# Substitutions in a nanobody against ENPP4

The target, human ENPP4: LPPKLLLVSFDGFRADYLKNYEFPHLQNFIKEGVLVEHVKNVFITKTFPNHYSIVTGLYEESHGIVANSMYDAVTKKHFSDSNDKDPFWWNEAVPIWVTNQLQENRSSAAAMWPGTDVPIHDTISSYFMNYNSSVSFEERLNNITMWLNNSNPPVTFATLYWEEPDASGHKYGPEDKENMSRVLKKIDDLIGDLVQRLKMLGLWENLNVIITSDHGMTQCSQDRLINLDSCIDHSYYTLIDLSPVAAILPKINRTEVYNKLKNCSPHMNVYLKEDIPNRFYYQHNDRIQPIILVADEGWTIVLNESSQKLGDHGYDNSLPSMHPFLAAHGPAFHKGYKHSTINIVDIYPMMCHILGLKPHPNNGTFGHTKCLLVDQWCI

The starting nanobody: EVQLVESGGGLVQPGGSLRLSCAASGFTFDDYAMSWVRQAPGKGLEWVADIYQDGSEKYYVDSVKGRFTISRDNAKKSLYLQMNSLRAEDTAVYYCAKESYDILTGYEFDYRGQGTLVTVSS

This is the structural model for those sequences.
């Protein structure tokens, strides 16, 4: 039988939650598998870009999903709630589920992973759910396990996405120990349910399972606001994205807009596109705007002072608070092995190896993850 | 289009009680979890309590546990906060908030009402 892989994301699961909270079910999962304690994600540290980086192995500038809100100046298209299903946005890369299901006698299944309800290169996941945040984890799990167990041709690659702890991290802030403990306990129970369901269905012993996340979360505060309206009139620019990385399309001379913004706050870096630090790998795509503003950790860029989250993400990807973790279990993985750090783009070539797929050109390094795998010589 | 109208605030002595109400319109009330948030003078917003869409689960910030009770009446499109054993530190403008998810923007509070002022003073 072909190897099978289930990729699970719990959105906004900050790596140090593992050390600071109790996870009996996740710890049992790790004990019988592998843990990567920190995954260095891609800049910007937002949901859509990082989920697509996991499944393509590419930096955001290369896969074209450069933020959760985007504008393409060539086509005049805006990426938004009402337009995120247009294949135009997604077609700059080939995600692993497309490559997988184009293999003879293979299918892919998806429960809400970003992009899986879009036909990419005229190919949509063989089984999928349209995104709807009100669908319970249990229903998502029921669909995924049904597809893994009963599909012909067999589902060999499946994805499962859940909005927590991101939603609660935004709501309470990661420093709210009591509420985050309750939320994280619920997530650990869901992981227990996942493992138990896979065991009961006879899937557990021959299925590779990766549990990971796209980014972490940092505490925000009403005391840490950057009010753009105090620095520049709205008439001088079009705002494509706001916080914590603002994307600014000038309506007047770019240098003039830059000069109005550069001294706006000591807690914000202002970059012309060509001056964005090379370590971000965030420059070479037309969807990246001519000016970006990058707030310091925990600072929020606002247009008014009354509406903001208590926790947020999207900051510099060197910040430990922005990093998720990765845990994995299954026949491809060692038992009881811990690894300190990989890059999020490294997950793609590892998954391709597990599934026997030829990876498309990508930014990942297979060598960074080979020590996790039983079939590889680890120095 | 979302409208949230808070009421029931006022001046009260420490140890007293107040009941806040929120009338909601412009959305399908039963589809959304609801929260109370507050803003003390000179401070940022603080989440106080939330309640699931069907009323089945209720959660509170530590400082109000045992003293405040959140409830909702989905037939009347109304959210409530019963506040007992009030303390000076509970002095704030209280806002009703609609909670929503969006996969692109994450979790959001929509608290567009004027709020209702609660003053706890001896």
């Amino acid at each position: 039988l072909p190897p099978k892989l289930l990729l699970v994301s719990f959105d906004g699961f900050r790596a140090d939650y593992l050390k600071n909270y109790e996870f009996p079910h996740l710890q049992n999962f790790i004990k019988e598998g592998v843990l990567v304690e920190h995954v260095k994600n891609v800049f910007i540290t937002k949901t859509f870009p990082n989920h697509y980086s996991i499944v393509t192995g590419l930096y955001e500038e290369s896969h074209g999903i450069v933020a959760n809100s985007m504008y393409d100046a060539v086509t005049k298209k805006h990426f938004s709630d009402s337009n995120d299903k247009d294949p135009f946005w997604w077609n700059e890369a080939v995600p692993i589920w497309v490559t997988n299901q184009l293999q003879e006698n293979r299918s892919s299944a998806a429960a809400m992973w970003p992009g899986t309800d879009v036909p990419i290169h005229d190919t949509i996941s063989s089984y999928f759910m349209n995104y709807n945040s009100s669908v319970s984890f249990e229903e998502r799990l029921n669909n995924i396990t049904m597809w893994l167990n009963n599909s012909n041709p067999p589902v060999t690659f499946a994805t499962l996405y859940w909005e927590e702890p991101d939603a609660s991290g935004h709501k309470y802030g990661p420093e709210d120990k009591e509420n985050m403990s309750r939320v994280l306990k619920k997530i650990d129970d869901l992981i227990g349910d996942l493992v138990q369901r896979l065991k009961m269905l006879g899937l557990w012993e021959n299925l590779n399972v990766i549990i990971t996340s796209d980014h972490g979360m940092t505490q925000c505060s009403q005391d840490r606001l950057i009010n753009l309206d105090s620095c520049i009139d709205h008439s001088y620019y079009t705002l494509i994205d706001l916080s914590p990385v603002a994307a600014i399309l000038p309506k007047i001379n770019r240098t003039e807009v830059y000069n109005k913004l550069k001294n706006c706050s000591p807690h914000m870096n202002v970059y012309l596109k060509e001056d964005i630090p090379n370590r971000f790998y965030y420059q070479h795509n037309d969807r990246i705007q001519p000016i970006i503003l990058v707030a310091d950790e925990g600072w929020t860029i606002v247009l008014n002072e009354s509406s903001q989250k208590l926790g947020d993400h999207g900051y510099d990807n060197s910040l430990p608070s922005m990093h998720p973790f990765l845990a994995a279990h299954g026949p491809a993985f060692h038992k009881g092995y811990k690894h300190s750090t990989i890059n999020i783009v490294d997950i793609y070539p590892m998954m391709c190896h597990i599934l026997g797929l030829k990876p498309h050109p990508n930014n990942g390094t297979f060598g960074h993850t080979k020590c996790l795998l039983v079939d590889q010589w680890c120095i | 289009e979302v409208q949230l109208v808070e009421s029931g605030g006022g001046l009260v002595q420490p140890g007293g009680s107040l009941r806040l109400s929120c009338a909601a319109s412009g959305f399908t009330f039963d589809d959304y979890a609801m929260s109370w948030v507050r803003q003390a003078p000179g401070k940022g917003l603080e989440w106080v309590a939330d309640i699931y869409q069907d009323g089945s689960e209720k959660y509170y910030v530590d400082s109000v546990k045992g003293r405040f009770t959140i409830s909702r009446d989905n037939a009347k499109k109304s959210l409530y906060l019963q506040m007992n054993s009030l303390r000076a530190e509970d002095t704030a403008v209280y806002y009703c908030a609609k909670e929503s998810y969006d996969i692109l923007t994450g979790y959001e509070f929509d608290y567009r009402g004027q709020g209702t002022l609660v003053t706890v003073s001896s």

Numbering runs sequentially along each chain, without an antibody scheme. None of these binders has been made or tested, and all structures and binding effects are predictions.

At the site, target Lys171 forms salt bridges with binder Asp50 (CDR2) and Glu99 (CDR3). Further along CDR3, Ile103 and Leu104 rest against an aromatic patch of target Phe48, Phe79, Tyr131 and Tyr161. The target also presents acidic Asp81 and Asp84 near CDR3, and basic Arg182 and Lys186 near CDR2. Every substitution is in the binder, and each mutant is built from and compared with the best design so far.

## Ser35 to Glu, Asp102 to Tyr

This pair is predicted to impair binding and is dropped. Neither Ser35 in CDR1 nor Asp102 in CDR3 has a consistent target partner, and the mutant cannot be placed reliably, so contacts do not explain the loss.

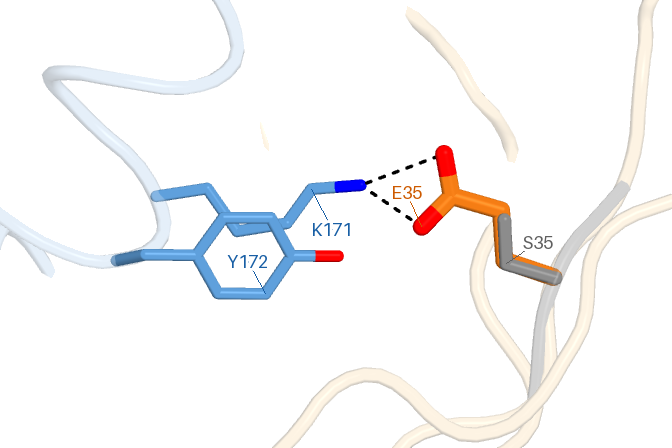
Ser35 to Glu near target Lys171 and Tyr172, with the old binder laid onto the new pose (old side chain gray, new orange, target residues blue). These views use one predicted model apiece and draw its polar contacts as dashes; the description keeps to bonds found in a majority of the models.

## Glu108 to Arg

Predicted binding is essentially unchanged. Glu108 in CDR3 has no lasting contact, whereas Arg forms a salt bridge with target Asp81. Losses elsewhere, including binder Thr105's backbone hydrogen bond to target Lys309, may offset this. Glu stays.

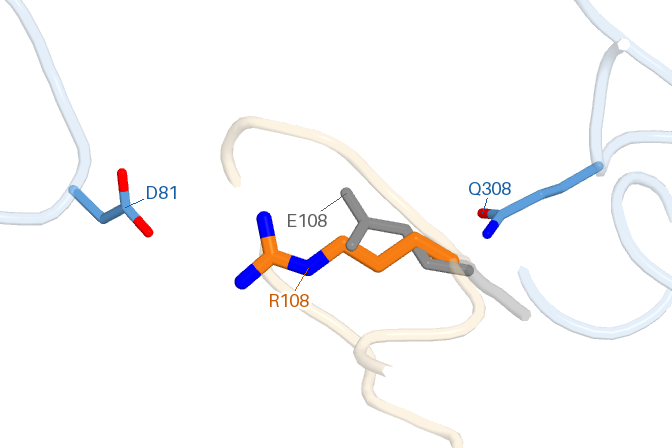
Glu108 to Arg, with target Asp81 and Gln308.

## Ser35 to Tyr, Thr105 to Glu

The combination is computed to be unfavorable, so the starting design stands. Thr105 bonds through its backbone to target Lys309, but the mutant's position is too uncertain to say what replaces that contact. Both mutants that enlarge Ser35 fare poorly, hinting at limited room, though neither isolates it.

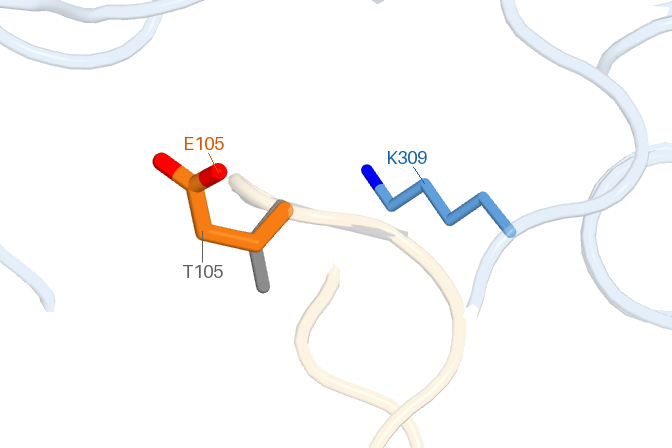
Thr105 to Glu, with target Lys309.

## Glu108 to Ser, Phe109 to Trp

These CDR3 substitutions are predicted to improve binding and are carried forward. The larger Trp109 ring lies against target Gln308, which Phe does not steadily reach. Ser108 has no partner but removes a negative charge from the neighborhood of target Asp81. Either change could be responsible.

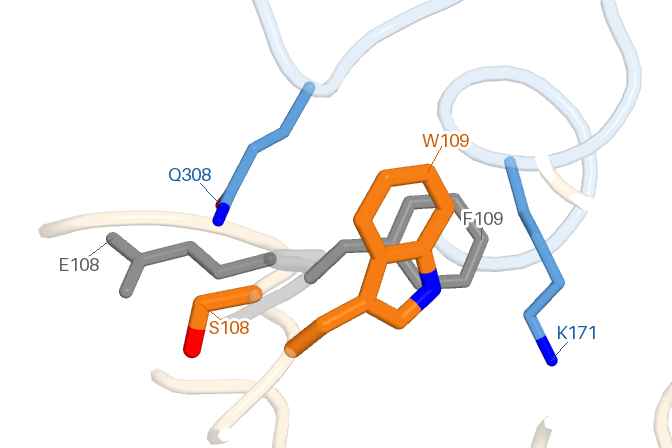
Phe109 to Trp and Glu108 to Ser, with target Lys171 and Gln308.

## Asp50 to Met, Tyr101 to Arg

This mutant is predicted to impair binding severely and is discarded. Asp50 pairs with target Lys171 and hydrogen-bonds to target Tyr172, while Tyr101 in CDR3 lies along target Glu163, Asp166 and Ala167. No dependable pose emerges for the mutant. Losing the charge pair, the ring's packing or both is a plausible cause.

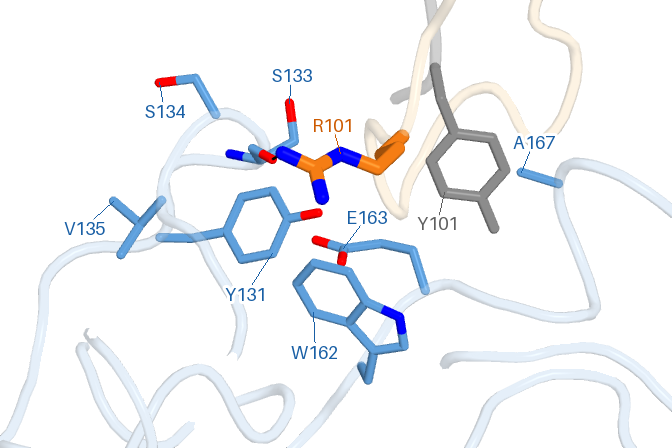
Tyr101 to Arg, with target Ser133, Glu163, Ala167 and their neighbors.

## Asp102 to Asn, Ile103 to Trp, Trp109 to Phe

Together these are computed to be strongly favorable, and all are kept. Asn102 removes a negative charge close to target Asp81, probably easing repulsion. Trp103 retains Ile's contacts with target Phe48, Pro114, Tyr131 and Tyr161, and its broad ring extends to target Met112 and Trp113. The restored Phe109 now meets target Gln308. No single substitution can take the credit.

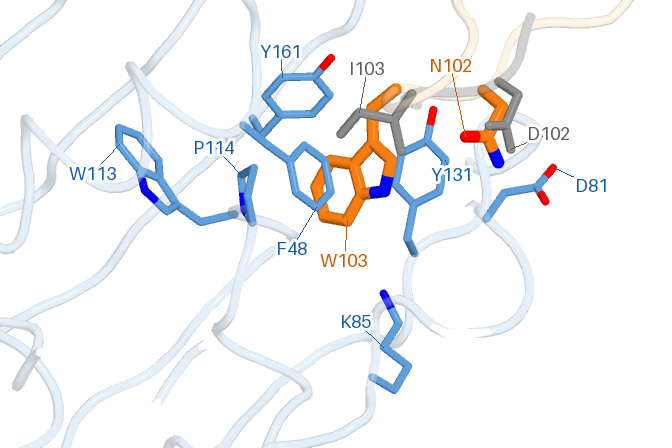
Ile103 to Trp and Asp102 to Asn, with target Phe48, Asp81, Trp113 and Tyr131.

## Ala33 to Ser, Trp103 to Ile, Tyr111 to His

The computed effect is about neutral, and nothing is adopted. Ile103 gives up target Met112, Trp113 and Pro114, while Ser33 in CDR1 and His111 in CDR3 make no stable contact. A new hydrogen bond from binder Asn102 to target Asp81 may compensate. Trp103 therefore appears dispensable in this combination.

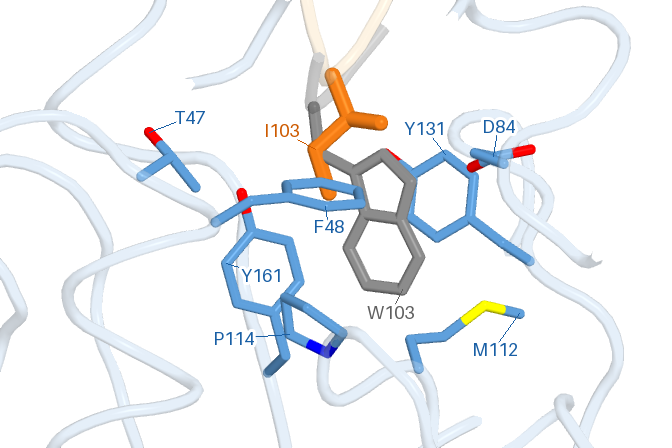
Trp103 to Ile, with target Phe48, Met112, Tyr131 and Tyr161.

## Tyr52 to Lys, Trp103 to Ile

Here the substitutions are predicted to impair binding greatly, and neither is kept. Tyr52 in CDR2 rests against target Lys186, whereas Lys52 finds no partner and brings positive charge toward a basic surface. Ile103 loses the same contacts as in the previous, neutral mutant, so Lys52 is the likelier cause.

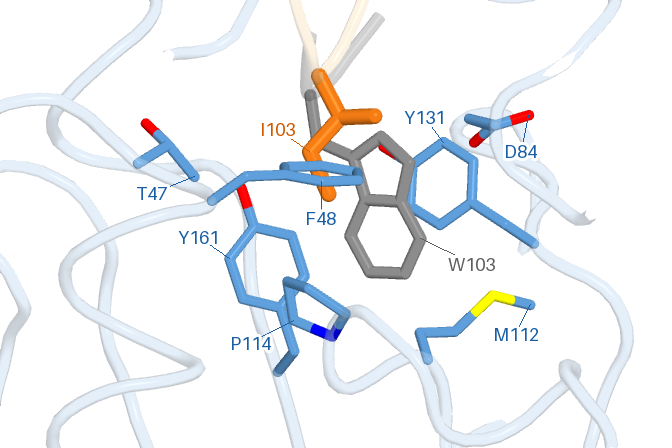
Trp103 to Ile amid target Phe48, Pro114, Tyr131 and Tyr161.

## Tyr52 to Glu, Glu57 to Phe, Phe109 to Leu

Computed to be unfavorable, this mutant is set aside. Glu52 gains salt bridges with target Arg182 and Lys186, but replacing Glu57, also in CDR2, removes bridges to those same residues. Leu109 only grazes target Gln308, and binder Trp47 loses target Lys171 and Tyr172. Relocating the acid apparently cannot make up for the lost packing.

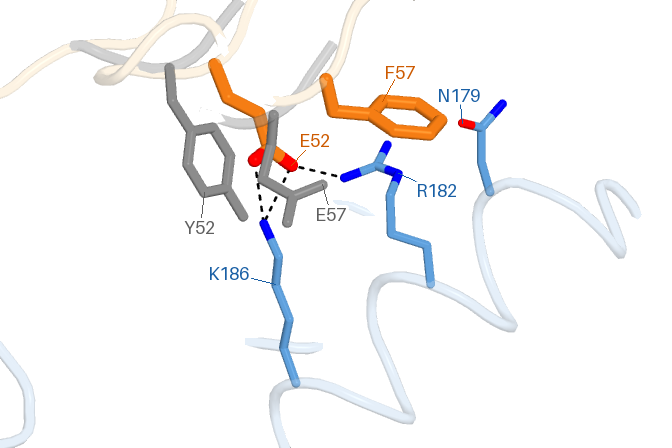
Glu57 to Phe and Tyr52 to Glu, with target Asn179, Arg182 and Lys186.

## Tyr52 to Trp, Gln53 to Tyr, Leu104 to Lys, Tyr107 to Phe, Tyr111 to His

This set is predicted to improve binding slightly and becomes the best design so far. Like Leu, Lys104 lies against target Phe48, Asn68 and Phe79, but its charged tip adds salt bridges to target Asp81 and Asp84. Trp52 and Phe107 preserve ring contacts with target Lys186 and Lys171, respectively. Tyr53 and His111 have no regular partners. The small gain cannot be traced to any one substitution.

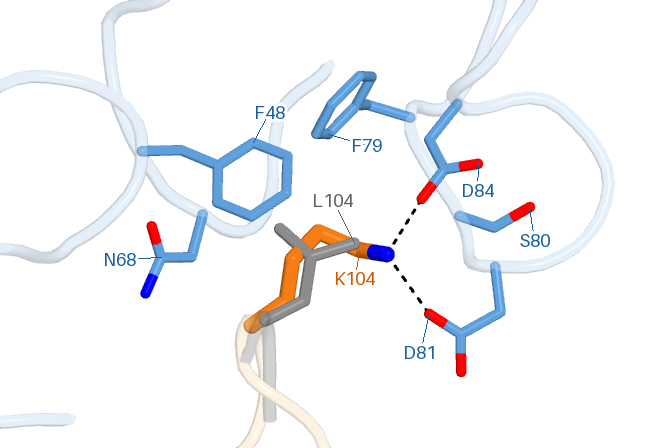
Leu104 to Lys, with target Phe48, Asn68, Asp81 and Asp84.

## Thr105 to Arg

This substitution leaves predicted binding much the same and is not retained. Thr105 only brushes target Lys309, whereas Arg forms a salt bridge with target Asp81. Binder Lys104 already pairs with that acid, and exposed bridges often barely repay the cost of shedding water.

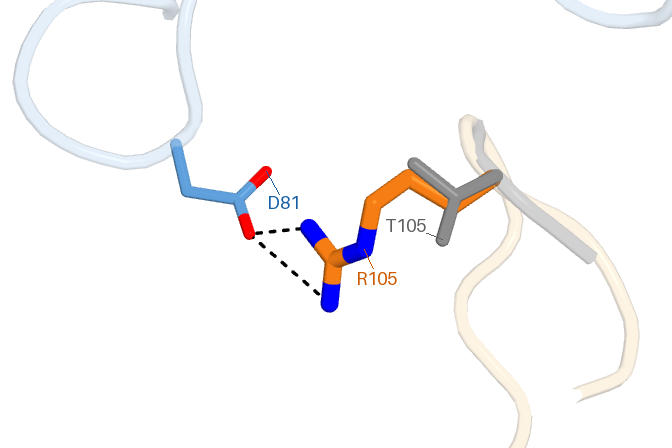
Thr105 to Arg, with target Asp81.

## Tyr59 to Trp, Lys104 to Gln

The pair is computed to be highly unfavorable and is rejected. Tyr59 in CDR2 nestles among target Tyr172, Asn179, Arg182 and Val183, whereas Trp meets target Tyr172 and Leu310 in a shifted pose. Binder Asp50 loses its hydrogen bond to target Tyr172, and neutral Gln104 gives up Lys's salt bridges. The larger ring may not fit Tyr59's niche.

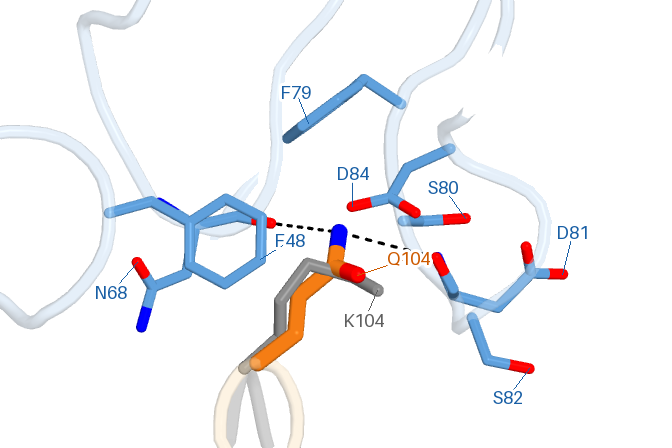
Lys104 to Gln, with target Phe48, Asn68, Asp81 and Asp84.

## Tyr53 to Gln, Lys104 to Gln

These substitutions are predicted to improve binding, and both carry forward. Gln104 loses the salt bridges but stays against target Phe48 and adds a hydrogen bond to the backbone of target Asn68, a natural partner for an amide. Position 53 in CDR2 remains without a steady contact, though it could contribute indirectly. The result points to Trp59 as the previous mutant's liability.

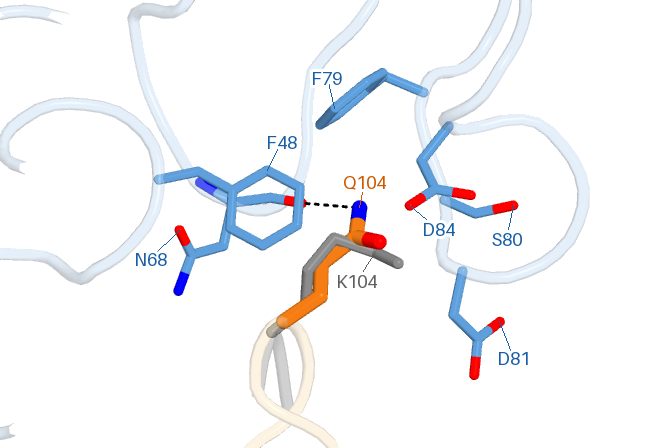
Lys104 to Gln beside target Phe48, Asn68, Ser80 and Asp81.

## Thr105 to Arg, Phe109 to Tyr

Computed binding hardly moves, so neither is kept. Thr105 now touches target Asp81, and Arg adds a salt bridge there. Tyr109 skims target Gln308, with which Phe has no steady contact in this design. Even without binder Lys104, the bridge brings no evident benefit.

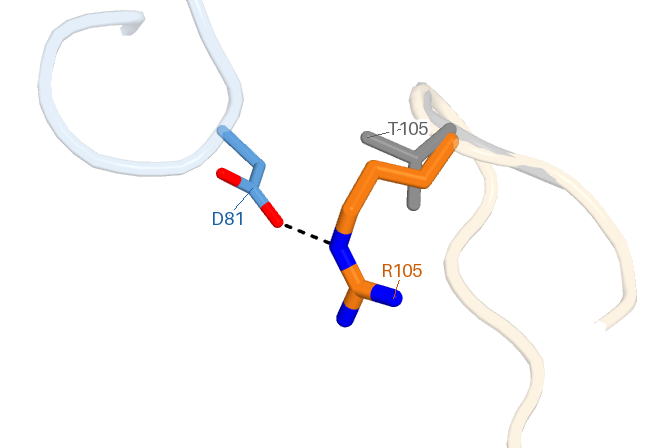
Thr105 to Arg beside target Asp81.

## Asp54 to Ser, Thr105 to Arg, Ser108 to His

This mutant is computed to be slightly favorable and is adopted. Arg105 again pairs with target Asp81, while positions 54 and 108 lack stable contacts before and after. Binder framework residue Leu45 gains contacts with target Ser306 and Gln308. Since the earlier Arg105 mutants are neutral, the gain may depend on indirect effects of Ser54 or His108.

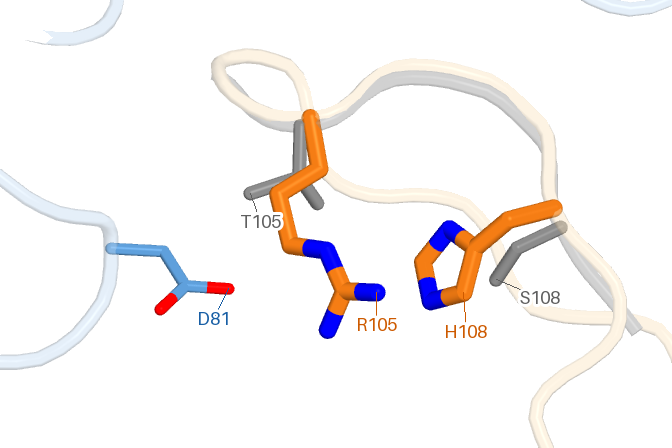
Thr105 to Arg and Ser108 to His, with target Asp81.

## Trp103 to Asn, Arg105 to Lys

The two are predicted to impair binding and are dropped. Asn103 keeps the backbone hydrogen bond to target Tyr131 but loses target Met112, Trp113 and Pro114. Lys105 does not maintain the bridge to target Asp81. Ile103 is tolerated in one mutant with similarly reduced packing, so Asn's polarity may matter more than its size, although Lys105 could share the blame.

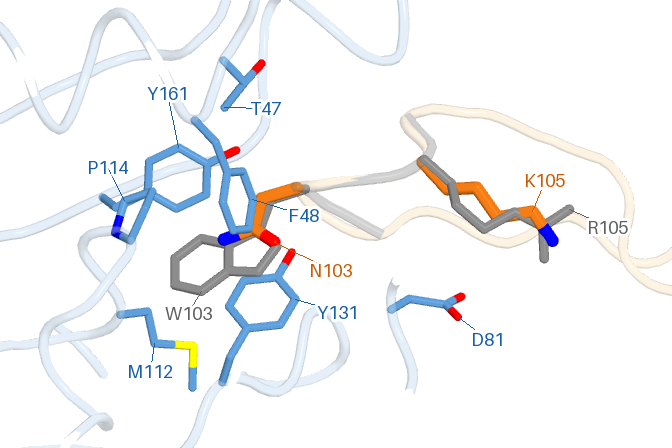
Trp103 to Asn and Arg105 to Lys, with target Phe48, Asp81, Met112 and Tyr131.

## Lys98 to Arg, His108 to Ser, Phe109 to Tyr

No appreciable change in binding is predicted, and the best design so far stands. CDR3 positions 98 and 108 have no consistent target partner in either form. Tyr109 lies against target Gln308 as Phe does, suggesting that its hydroxyl adds little.

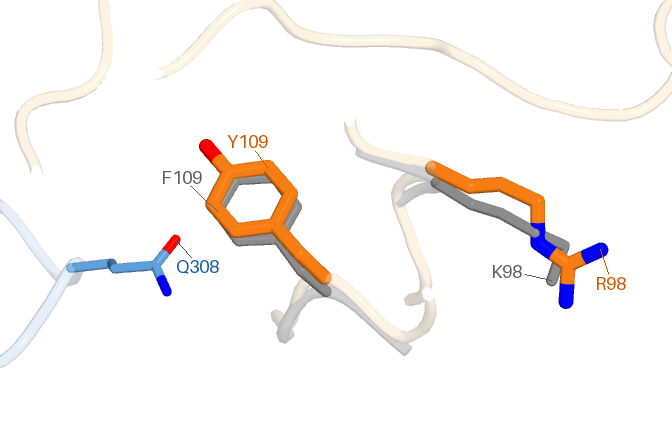
Phe109 to Tyr and Lys98 to Arg, with target Gln308.

## The resulting design and what the target favors

The best design overall is the mutant that introduces Asp54 to Ser, Thr105 to Arg and Ser108 to His: EVQLVESGGGLVQPGGSLRLSCAASGFTFDDYAMSWVRQAPGKGLEWVADIWQSGSEKYYVDSVKGRFTISRDNAKKSLYLQMNSLRAEDTAVYYCAKESYNWQRGFHFDHRGQGTLVTVSS

It differs from the start by Trp52, Ser54, Asn102, Trp103, Gln104, Arg105, Phe107, His108 and His111. Together these are predicted to improve binding greatly, and the interface is modelled with confidence.

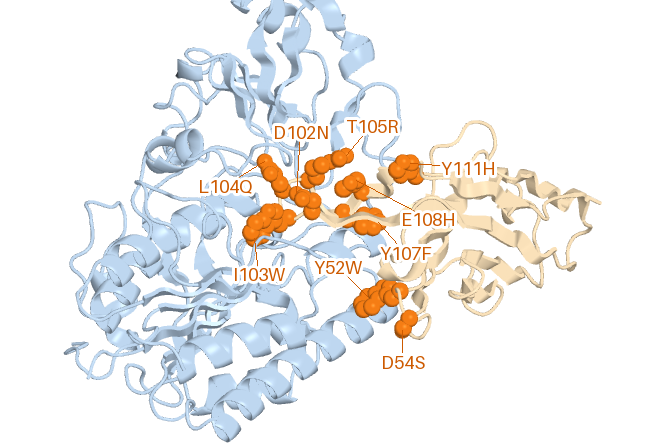
The final complex, with the target pale blue, the binder pale orange and side chains that differ from the start as orange spheres.

In CDR3, the predictions favor a hydrophobic side chain at 103 against the target's aromatic patch, with Trp reaching furthest. They also favor neutral Asn102 near target Asp81 and Gln104 bonded to target Asn68. Binder Asp50 and Glu99 supply acids for target Lys171, while binder Tyr101 and Phe107 lay rings along the same helix. In CDR2, the favored arrangement is an aromatic residue at 52 against target Lys186, Glu57 paired with target Arg182 and Lys186, and Tyr59 against target Tyr172.

The predictions argue against Lys at 52, Trp at 59, Asn at 103, bulky residues at 35, and replacing Asp50 and Tyr101 together, though each warning rests on combined substitutions. They also give little reason to pursue salt bridges for their own sake: adding one to target Asp81 through a single substitution leaves predicted binding about where it is.